Researcher: A tyrosine in a stretch rich in methionines and acidic residues marks this site on translation initiation factor 5A. The binder is an antibody Fv.

Target: MTGPMPIKDLKPGSYVMVDNEPCKVLSITKSKPGKHGSAKAKVETMGLFDNKKRMIMKPASATVVVPLIEKKKAQVLSTSGDIAQLMDMEDYSTFEAKVPGEMKSSVQPGNEISYWKIGDRILLRE

Starting design: VH: EVQLVESGGGLVQPGGSLRLSCAASGFTSSNYDLHWVRQAPGKGLEWVAYIRTSDGKIYYADSVKGRFTISADTSKNTAYLQMNSLRAEDTAVYYCARIDFEYDSSSGTYILVAYWGQGTLVTVSS VL: DIQMTQSPSSLSASVGDRVTITCRASQSIRDALAWYQQKPGKAPKLLIYSASYLASGVPSRFSGSRSGTDFTLTISSLQPEDFATYYCQQNKGGTKTFGQGTKVEIK

Folding the sequences together gives this model.
């Protein structure tokens, strides 16, 4: 996990930790309640693993935690149902991951695919 | 039948340069990992350099960083090691090794397979 | 850099003996370890990858295991063709460090 980042530096497509879950920023709106009130930031996010929406409501001056995302490549060794057996292309370690439905055509034995490692969790990518 | 053949070794003075080639034949994949590994006379194996042809990722051993350059020409099925500023301690047999992923009918999965060339001798001596 | 300490540096054994060779990593490399066999004048041959996976064509008398940062290559019943030098190699991250090697000789 990386350290804190000012909320004002977030953009749609940025990544942020919400309730210990890595999330993708969908939108950011800023409002100023009253003439002399502090600016507030409303950040709509989507969980990378669970696809649940989460909201951040904080002062614009606040900080958020940005997750450490390791972007890696793997070879697909085999599949069984919605589970793939994979080997990391750099260190040749093997691991399993659940295949999202939209990725079934690309996650086929013999193909090279991208994945993200976030802590101990694996997220398959295009 | 698949084959890797190193060439370009020979005798060179300290400070000189050589270019090694690793010619591949009989392979069907254009994406692979390629390593250079050397072995000084009577000594153990030392990893030198790595290239992943799918995205061009490259790593070097600290002992050669800044002096050696690994590259690949996939149109010629050949990888190269350009060796500059050669030193006596670079004297070794140089092997190329290729890591492929192949379907194994006995296990029903893709497996890692390593192919090695025969080696080419580089001697750095006055 | 990750250092690999391989032991013993050499051993003498008879046909039929059980042989074990160990490598210790200076830091965690998880399962990113390979074992190679090399005979004089020949290129190395991959035996084990990902700590415990047997490479294609390698006899089942070879096995690999891991306990933390300690890795073991075992030959359950040594055969005449197994007299060779054995190397471990870590594959964690970018660098790919070899151990110093273990020569297995005829007793």
């Amino acid at each position: 996990m990386t350290g804190p980042m000012p909320i004002k530096d977030l953009k749609p497509g940025s990544y942020v930790m919400v309730d210990n879950e890595p999330c993708k920023v969908l939108s950011i709106t800023k409002s100023k309640p009253g003439k002399h009130g502090s600016a507030k930031a409303k950040v709509e996010t989507m969980g990378l693993f669970d696809n649940k929406k989460r909201m951040i409501m904080k002062p614009a001056s606040a900080t958020v935690v940005v997750p450490l995302i390791e972007k890696k490549k793997a070879q697909v060794l085999s599949t069984s149902g919605d589970i793939a057996q994979l080997m990391d292309m750099e260190d040749y370690s093997t691991f399993e991951a659940k295949v999202p439905g939209e990725m079934k055509s690309s996650v086929q034995p013999g193909n090279e695919i991208s994945y993200w490692k976030i802590g101990d969790r694996i997220l398959l990518r295009e | 039948e698949v084959q890797l053949v190193e060439s370009g070794g020979g005798l060179v003075q300290p400070g000189g340069s050589l270019r090694l080639s690793c010619a591949a034949s009989g392979f069907t994949s254009s994406n692979y990992d390629l390593h250079w590994v050397r072995q000084a006379p009577g000594k153990g194996l030392e990893w030198v350099a790595y290239i992943r042809t799918s995205d061009g990722k490259i790593y070097y051993a600290d002992s050669v960083k800044g002096r050696f350059t690994i590259s690949a020409d996939t149109s010629k099925n050949t990888a190269y090691l350009q060796m500059n500023s050669l030193r006596a301690e670079d004297t070794a047999v140089y092997y190329c090794a290729r890591i492929d992923f192949e379907y194994d009918s006995s296990s029903g999965t893709y497996i890692l397979v390593a192919y090695w060339g025969q080696g080419t001798l580089v001697t750095v001596s006055s | 850099d990750i250092q690999m300490t391989q032991s013993p540096s050499s051993l003498s054994a008879s046909v039929g003996d059980r042989v074990t060779i160990t490598c210790r990593a200076s830091q965690s490399i998880r399962d990113a370890l390979a074992w190679y066999q090399q005979k004089p004048g020949k290129a190395p041959k991959l035996l084990i990858y990902s700590a415990s996976y047997l490479a294609s064509g390698v006899p089942s008398r070879f096995s690999g295991s891991r306990s933390g940062t300690d890795f073991t290559l075992t030959i359950s019943s040594l055969q005449p063709e197994d007299f060779a030098t054995y190397y471990c190699q870590q594959n964690k991250g970018g660098t790919k460090t070899f151990g110093q090697g273990t020569k297995v000789e005829i007793k």

Modeller: Every structure, gain, loss and tie here is a computational estimate, not a measurement. H: and L: mark the binder's heavy and light chains, and unprefixed residues are the target's. Numbering is sequential along each chain.

Researcher: H:A114, in CDR-H3, has no lasting target contact. Does H:A114->V reduce binding?

Modeller: No, predicted binding increases, and this mutant becomes the parent sequence. Valine makes no lasting contact either. Elsewhere H:F101 gains L77, while H:H35 loses Y92 and H:R52 loses M89, so the benefit may be indirect.

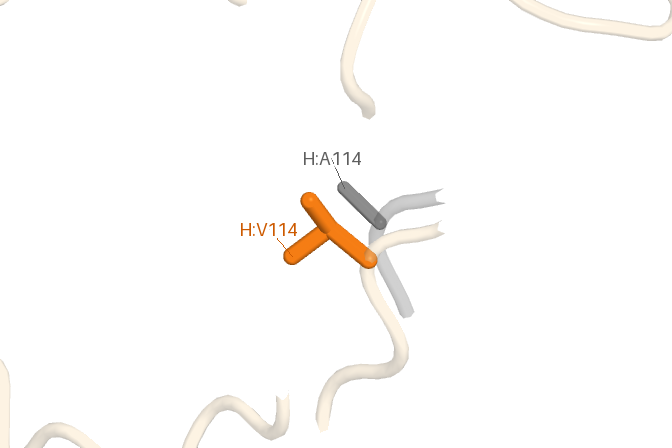
H:A114->V, old side chain gray and new orange, with no target residue (blue in other close-ups) near enough to draw. Here and below, any dashes link polar atoms that lie close in one sampled model; only those that persist from model to model count as bonds in the text.

Researcher: H:I99 lies against Y92, L:N91 against D91 and Y92, and H:V114 is clear of the target. Is my colleague right that H:I99->F, H:V114->L and L:N91->T together weaken binding?

Modeller: No, predicted binding is comparable, and the parent sequence stays. H:F99 and L:T91 keep the old partners, and the threonine adds a hydrogen bond to the D91 backbone. Losses elsewhere, including H:L112 against Y92, may offset the gains.

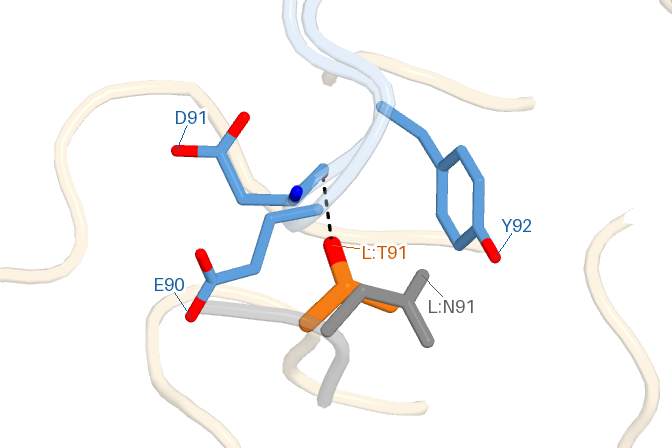
L:N91->T with E90, D91 and Y92.

Researcher: How would you characterise H:I99->M, L:N91->Y and L:K92->Y? The first two replace neighbours of Y92, while L:K92 has no regular partner.

Modeller: The modelled bound state is greatly destabilised, and the changes are dropped. No reliable pose emerges. Two tyrosines in CDR-L3 might crowd the site, but no single change can be blamed.

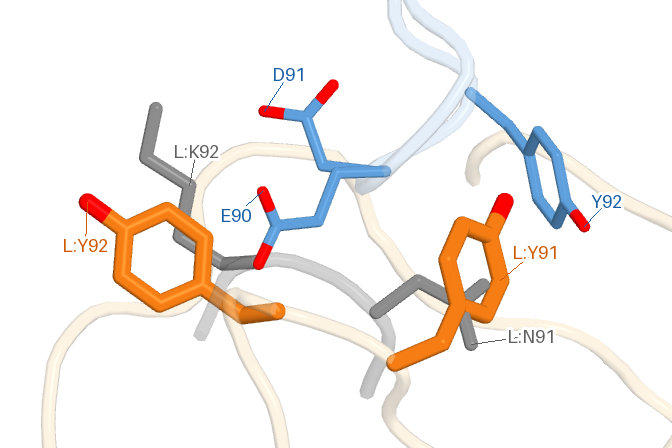
L:N91->Y and L:K92->Y with E90, D91 and Y92.

Researcher: In CDR-H2, H:Y50 grazes M89 and E90, and H:S54 hydrogen-bonds to E112. Predict the outcome of H:Y50->W and H:S54->N, with L:N91->R beside D91 and Y92.

Modeller: Complex formation is predicted to be disfavoured, so the parent sequence stands. The tryptophan rests on E90 and the other two keep their partners, but H:R52 and H:D55 both leave K73, which may account for the decline.

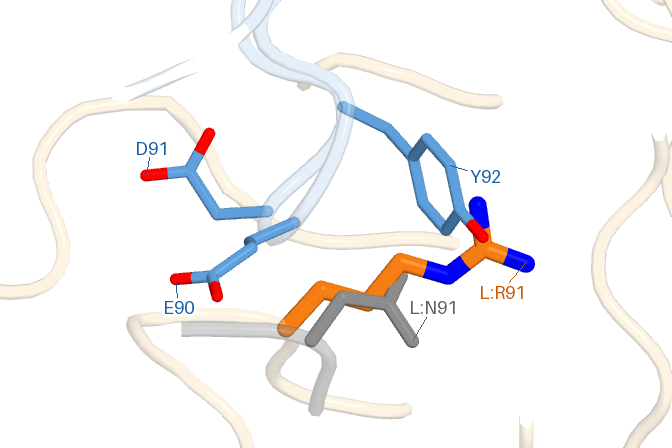
L:N91->R with E90, D91 and Y92.

Researcher: H:D33, in CDR-H1, only brushes M89 and Y92 in the parent sequence. Does H:D33->I reduce binding?

Modeller: No, computed binding increases, and the change is kept. Isoleucine packs against M89, whose backbone gains a hydrogen bond from H:Y50. A hydrocarbon side chain probably suits this methionine better than a carboxylate, especially on an already acidic loop.

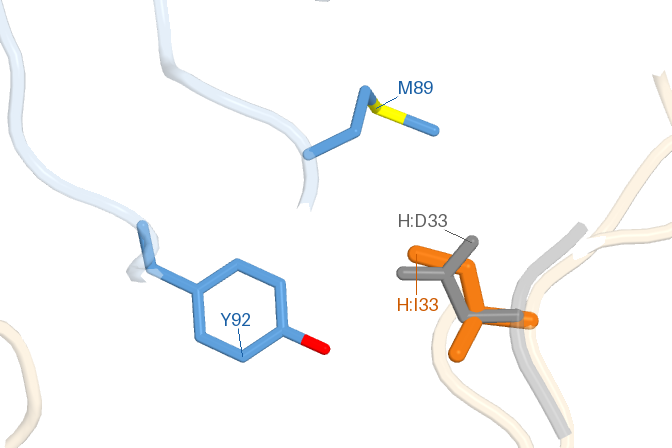
H:D33->I with M89 and Y92.

Researcher: L:K96, in CDR-L3, hydrogen-bonds to the E90 backbone. My colleague thinks L:K96->N binds more poorly. Your opinion?

Modeller: Predicted binding is comparable, and lysine stays. Asparagine loses the contact, but L:N91 forms hydrogen bonds to the backbones of E90 and D91, which may compensate.

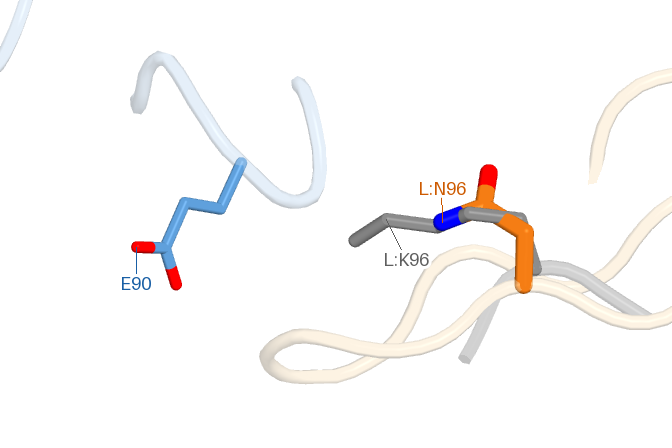
L:K96->N with E90.

Researcher: H:I33 sits on M89, L:R30 is near the like-charged K117, and L:Y53 hydrogen-bonds to T94. How do H:I33->F, L:R30->W and L:Y53->S affect the bound state?

Modeller: It is strongly destabilised in the prediction, and the mutant is set aside. Neither new light-chain residue holds a contact. Phenylalanine reaches M89 and Y92, but H:Y50 loses its bond to M89, and H:R52 loses K73 and its salt bridge with E90. The ring may displace its neighbours, though its effect is not isolated.

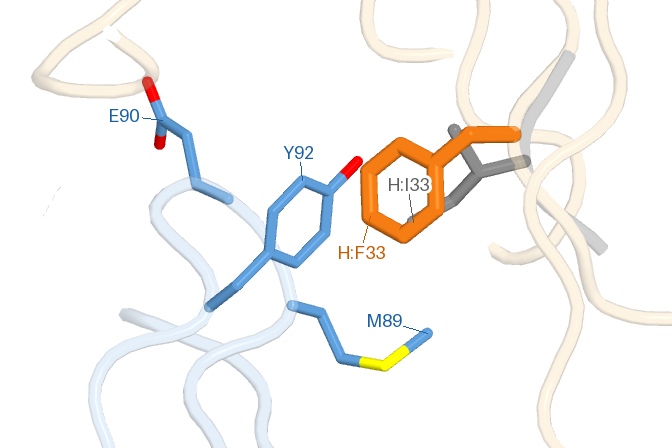
H:I33->F with M89, E90 and Y92.

Researcher: Predict the outcome of L:Y53->L alone, at that CDR-L2 contact with T94.

Modeller: Complex formation is predicted to be about the same, so the parent sequence remains. Leucine merely skims T94, suggesting that the tyrosine's hydrogen bond contributes little.

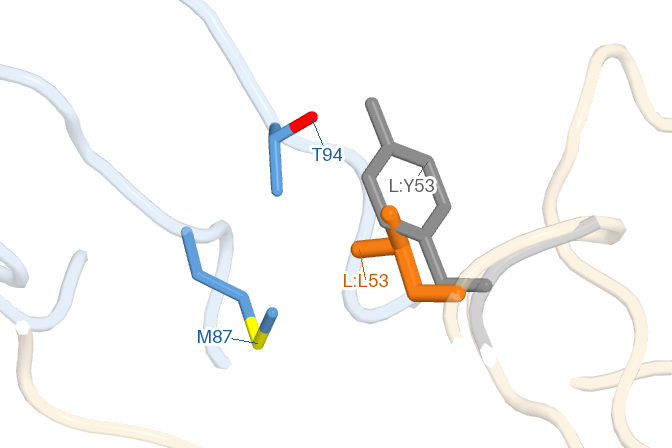
L:Y53->L with M87 and T94.

Researcher: H:D55 touches K73, H:I99 touches Y92, and L:K96 bonds to the E90 backbone. Do H:D55->S, H:I99->L and L:K96->R reduce binding?

Modeller: Yes, predicted binding falls sharply, and none is kept. Leucine and arginine preserve the old contacts, but serine lets go of K73 and H:Y50 loses its bond to M89. Removing an acid beside a lysine could matter, as could reshaping the packing on Y92.

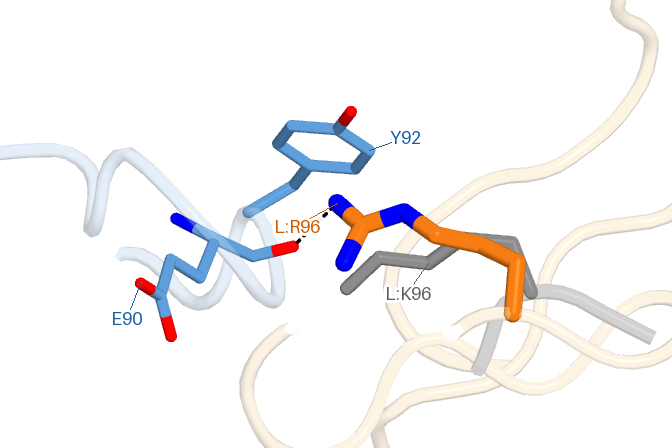
L:K96->R with E90 and Y92.

Researcher: H:F101, in CDR-H3, spans Q75, L77, M87 and M89. Is H:F101->V the poorer binder, as my colleague suspects?

Modeller: Yes, the prediction agrees, and phenylalanine stays. Valine reaches only Q75 and M89. It may be too small to fill this largely hydrophobic patch.

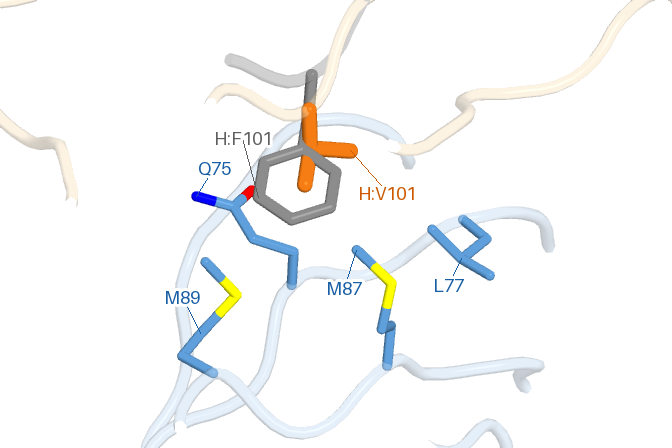
H:F101->V with Q75, L77, M87 and M89.

Researcher: H:Y110 lies against L77, P109 and G110, and its backbone hydrogen-bonds to that of L77. What is the impact of H:Y110->F?

Modeller: The modelled bound state is essentially unaltered, and the parent sequence is retained. Phenylalanine keeps all those contacts, so the ring and backbone appear to matter more than the hydroxyl.

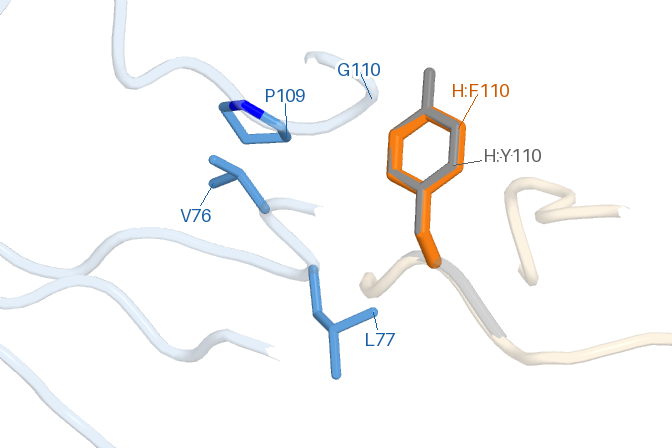
H:Y110->F with V76, L77, P109 and G110.

Researcher: H:I33 meets M89, H:F101 covers Q75, L77, M87 and M89, and H:T109 rests on S78. Predict the outcome of H:I33->L, H:F101->I and H:T109->S.

Modeller: Complex formation is predicted to be favoured, and all three enter the parent sequence. Leucine contacts M89 and E90, isoleucine contacts Q75, M89 and G110, and serine hydrogen-bonds to the L77 backbone. H:Y50 moves its bond from M89 to E90, replacing H:Y59, and the H:N31 backbone bonds to Q75. Like valine, H:I101 gives up L77 and M87, so the new contacts may compensate, but the credit cannot be divided.

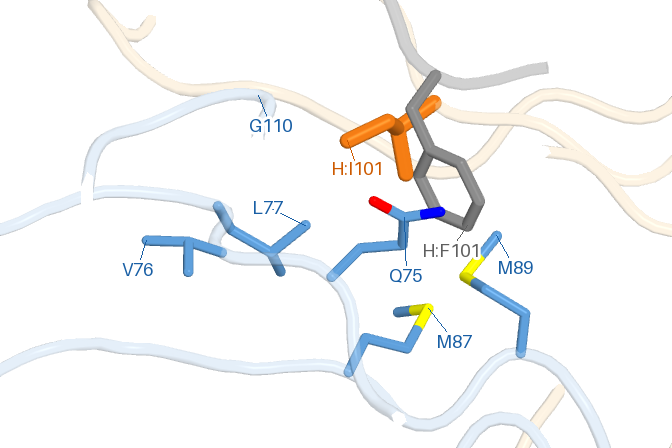
H:F101->I with Q75, L77, M87, M89 and G110.

Researcher: H:I99 now touches both M89 and Y92. Does H:I99->L alone reduce binding?

Modeller: Yes, computed binding drops steeply, and isoleucine stays. Leucine keeps Y92 but loses M89. H:L33 also comes off E90, and the bonds from H:Y50 to E90 and H:N31 to Q75 disappear. Since the larger phenylalanine is tolerated in an earlier combination, shape seems more important than bulk.

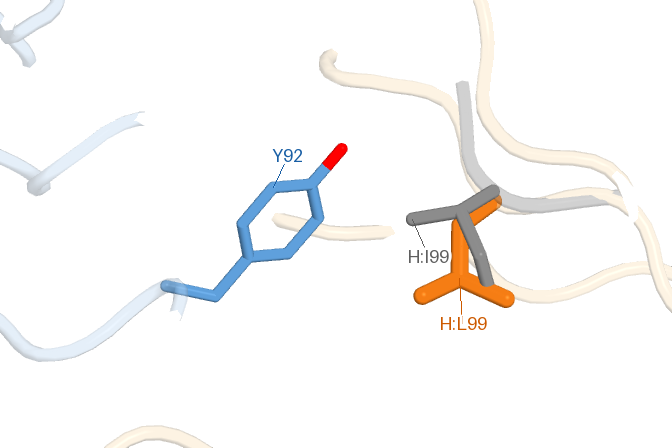
H:I99->L with Y92, the old binder laid onto the new pose.

Researcher: H:L33 contacts M89 and E90, H:R52 touches K73 and pairs with E90, and L:S50 grazes Y92 and S93. Is my colleague right to expect poorer binding from H:L33->H, H:R52->W and L:S50->L?

Modeller: Yes, predicted binding is far poorer, and the mutant is discarded. There is no dependable pose to interpret. Tryptophan cannot form the salt bridge and histidine is more polar than leucine, but either explanation is conjecture.

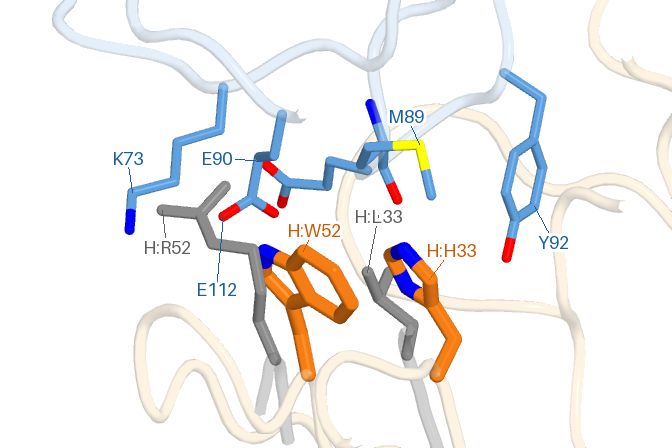
H:R52->W and H:L33->H with K73, M89, E90, Y92 and E112.

Researcher: H:S109 and L:K96 bond to the backbones of L77 and E90 respectively, and L:Y53 now just brushes T94. How would you characterise H:S109->T, L:Y53->N and L:K96->E?

Modeller: The predicted bound state is about as stable, so the parent sequence holds. Threonine returns to S78, asparagine has no lasting contact, and glutamate scarcely reaches E90. L:N91 again picks up the E90 backbone, perhaps covering for the lysine.

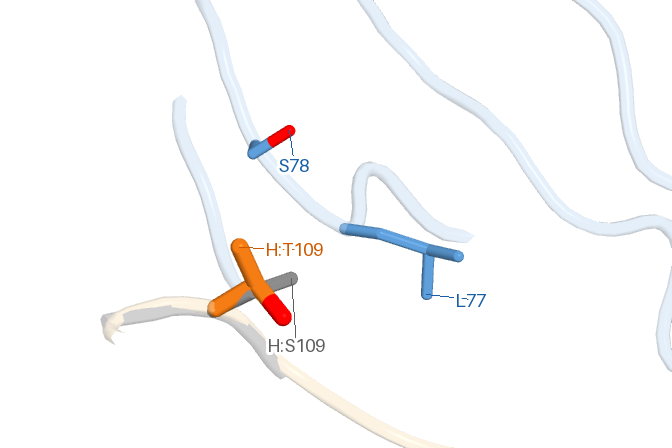
H:S109->T with L77 and S78.

Researcher: Predict the outcome of L:K96->M, at that same bond to the E90 backbone.

Modeller: Complex formation is predicted to be strongly disfavoured, and lysine is kept. Methionine hardly meets E90, the pose shifts, and contacts from H:L33 and H:Y50 to E90 and from H:N31 to Q75 are lost. Unlike in the asparagine and glutamate mutants, L:N91 supplies no substitute bond, which may explain the difference.

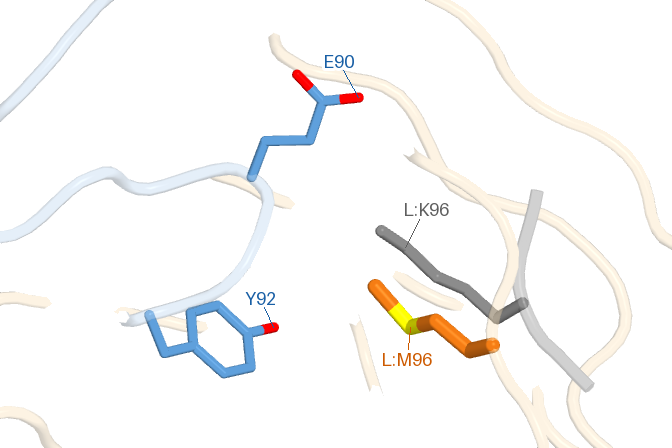
L:K96->M with E90 and Y92.

Researcher: Which design comes out best overall?

Modeller: The one carrying H:D33->L, H:F101->I, H:T109->S and H:A114->V. It is predicted to bind far better than the start, with moderate confidence in its interface.

Final design: VH: EVQLVESGGGLVQPGGSLRLSCAASGFTSSNYLLHWVRQAPGKGLEWVAYIRTSDGKIYYADSVKGRFTISADTSKNTAYLQMNSLRAEDTAVYYCARIDIEYDSSSGSYILVVYWGQGTLVTVSS VL: DIQMTQSPSSLSASVGDRVTITCRASQSIRDALAWYQQKPGKAPKLLIYSASYLASGVPSRFSGSRSGTDFTLTISSLQPEDFATYYCQQNKGGTKTFGQGTKVEIK

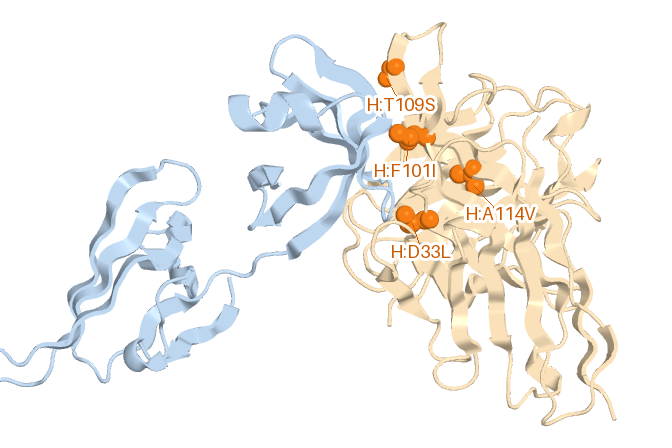
The whole final complex, target pale blue and binder pale orange, with side chains that differ from the start as orange spheres.

Researcher: What does this target want from a binder?

Modeller: The predictions favour hydrophobic cover for M87, M89 and Y92: leucine or isoleucine at H:33, isoleucine at H:99 and something larger than valine at H:101, supported by H:L112 and L:Y49. An aromatic ring at H:110 lies over L77, P109 and G110, while its backbone pairs with L77. Valine at H:114 helps without direct contact.

Around that core they favour polar partners: H:R52, H:K57 and H:Y50 for E90, a donor such as L:K96 for its backbone, H:D55 beside K73, and H:S54 for E112. L:Y53 and the hydroxyl of H:Y110 look dispensable.

They argue against leucine at H:99, valine at H:101 and methionine at L:96. Rings at H:33 and H:52 and bulky residues at L:91 are also suspect, though that evidence comes only from combined changes.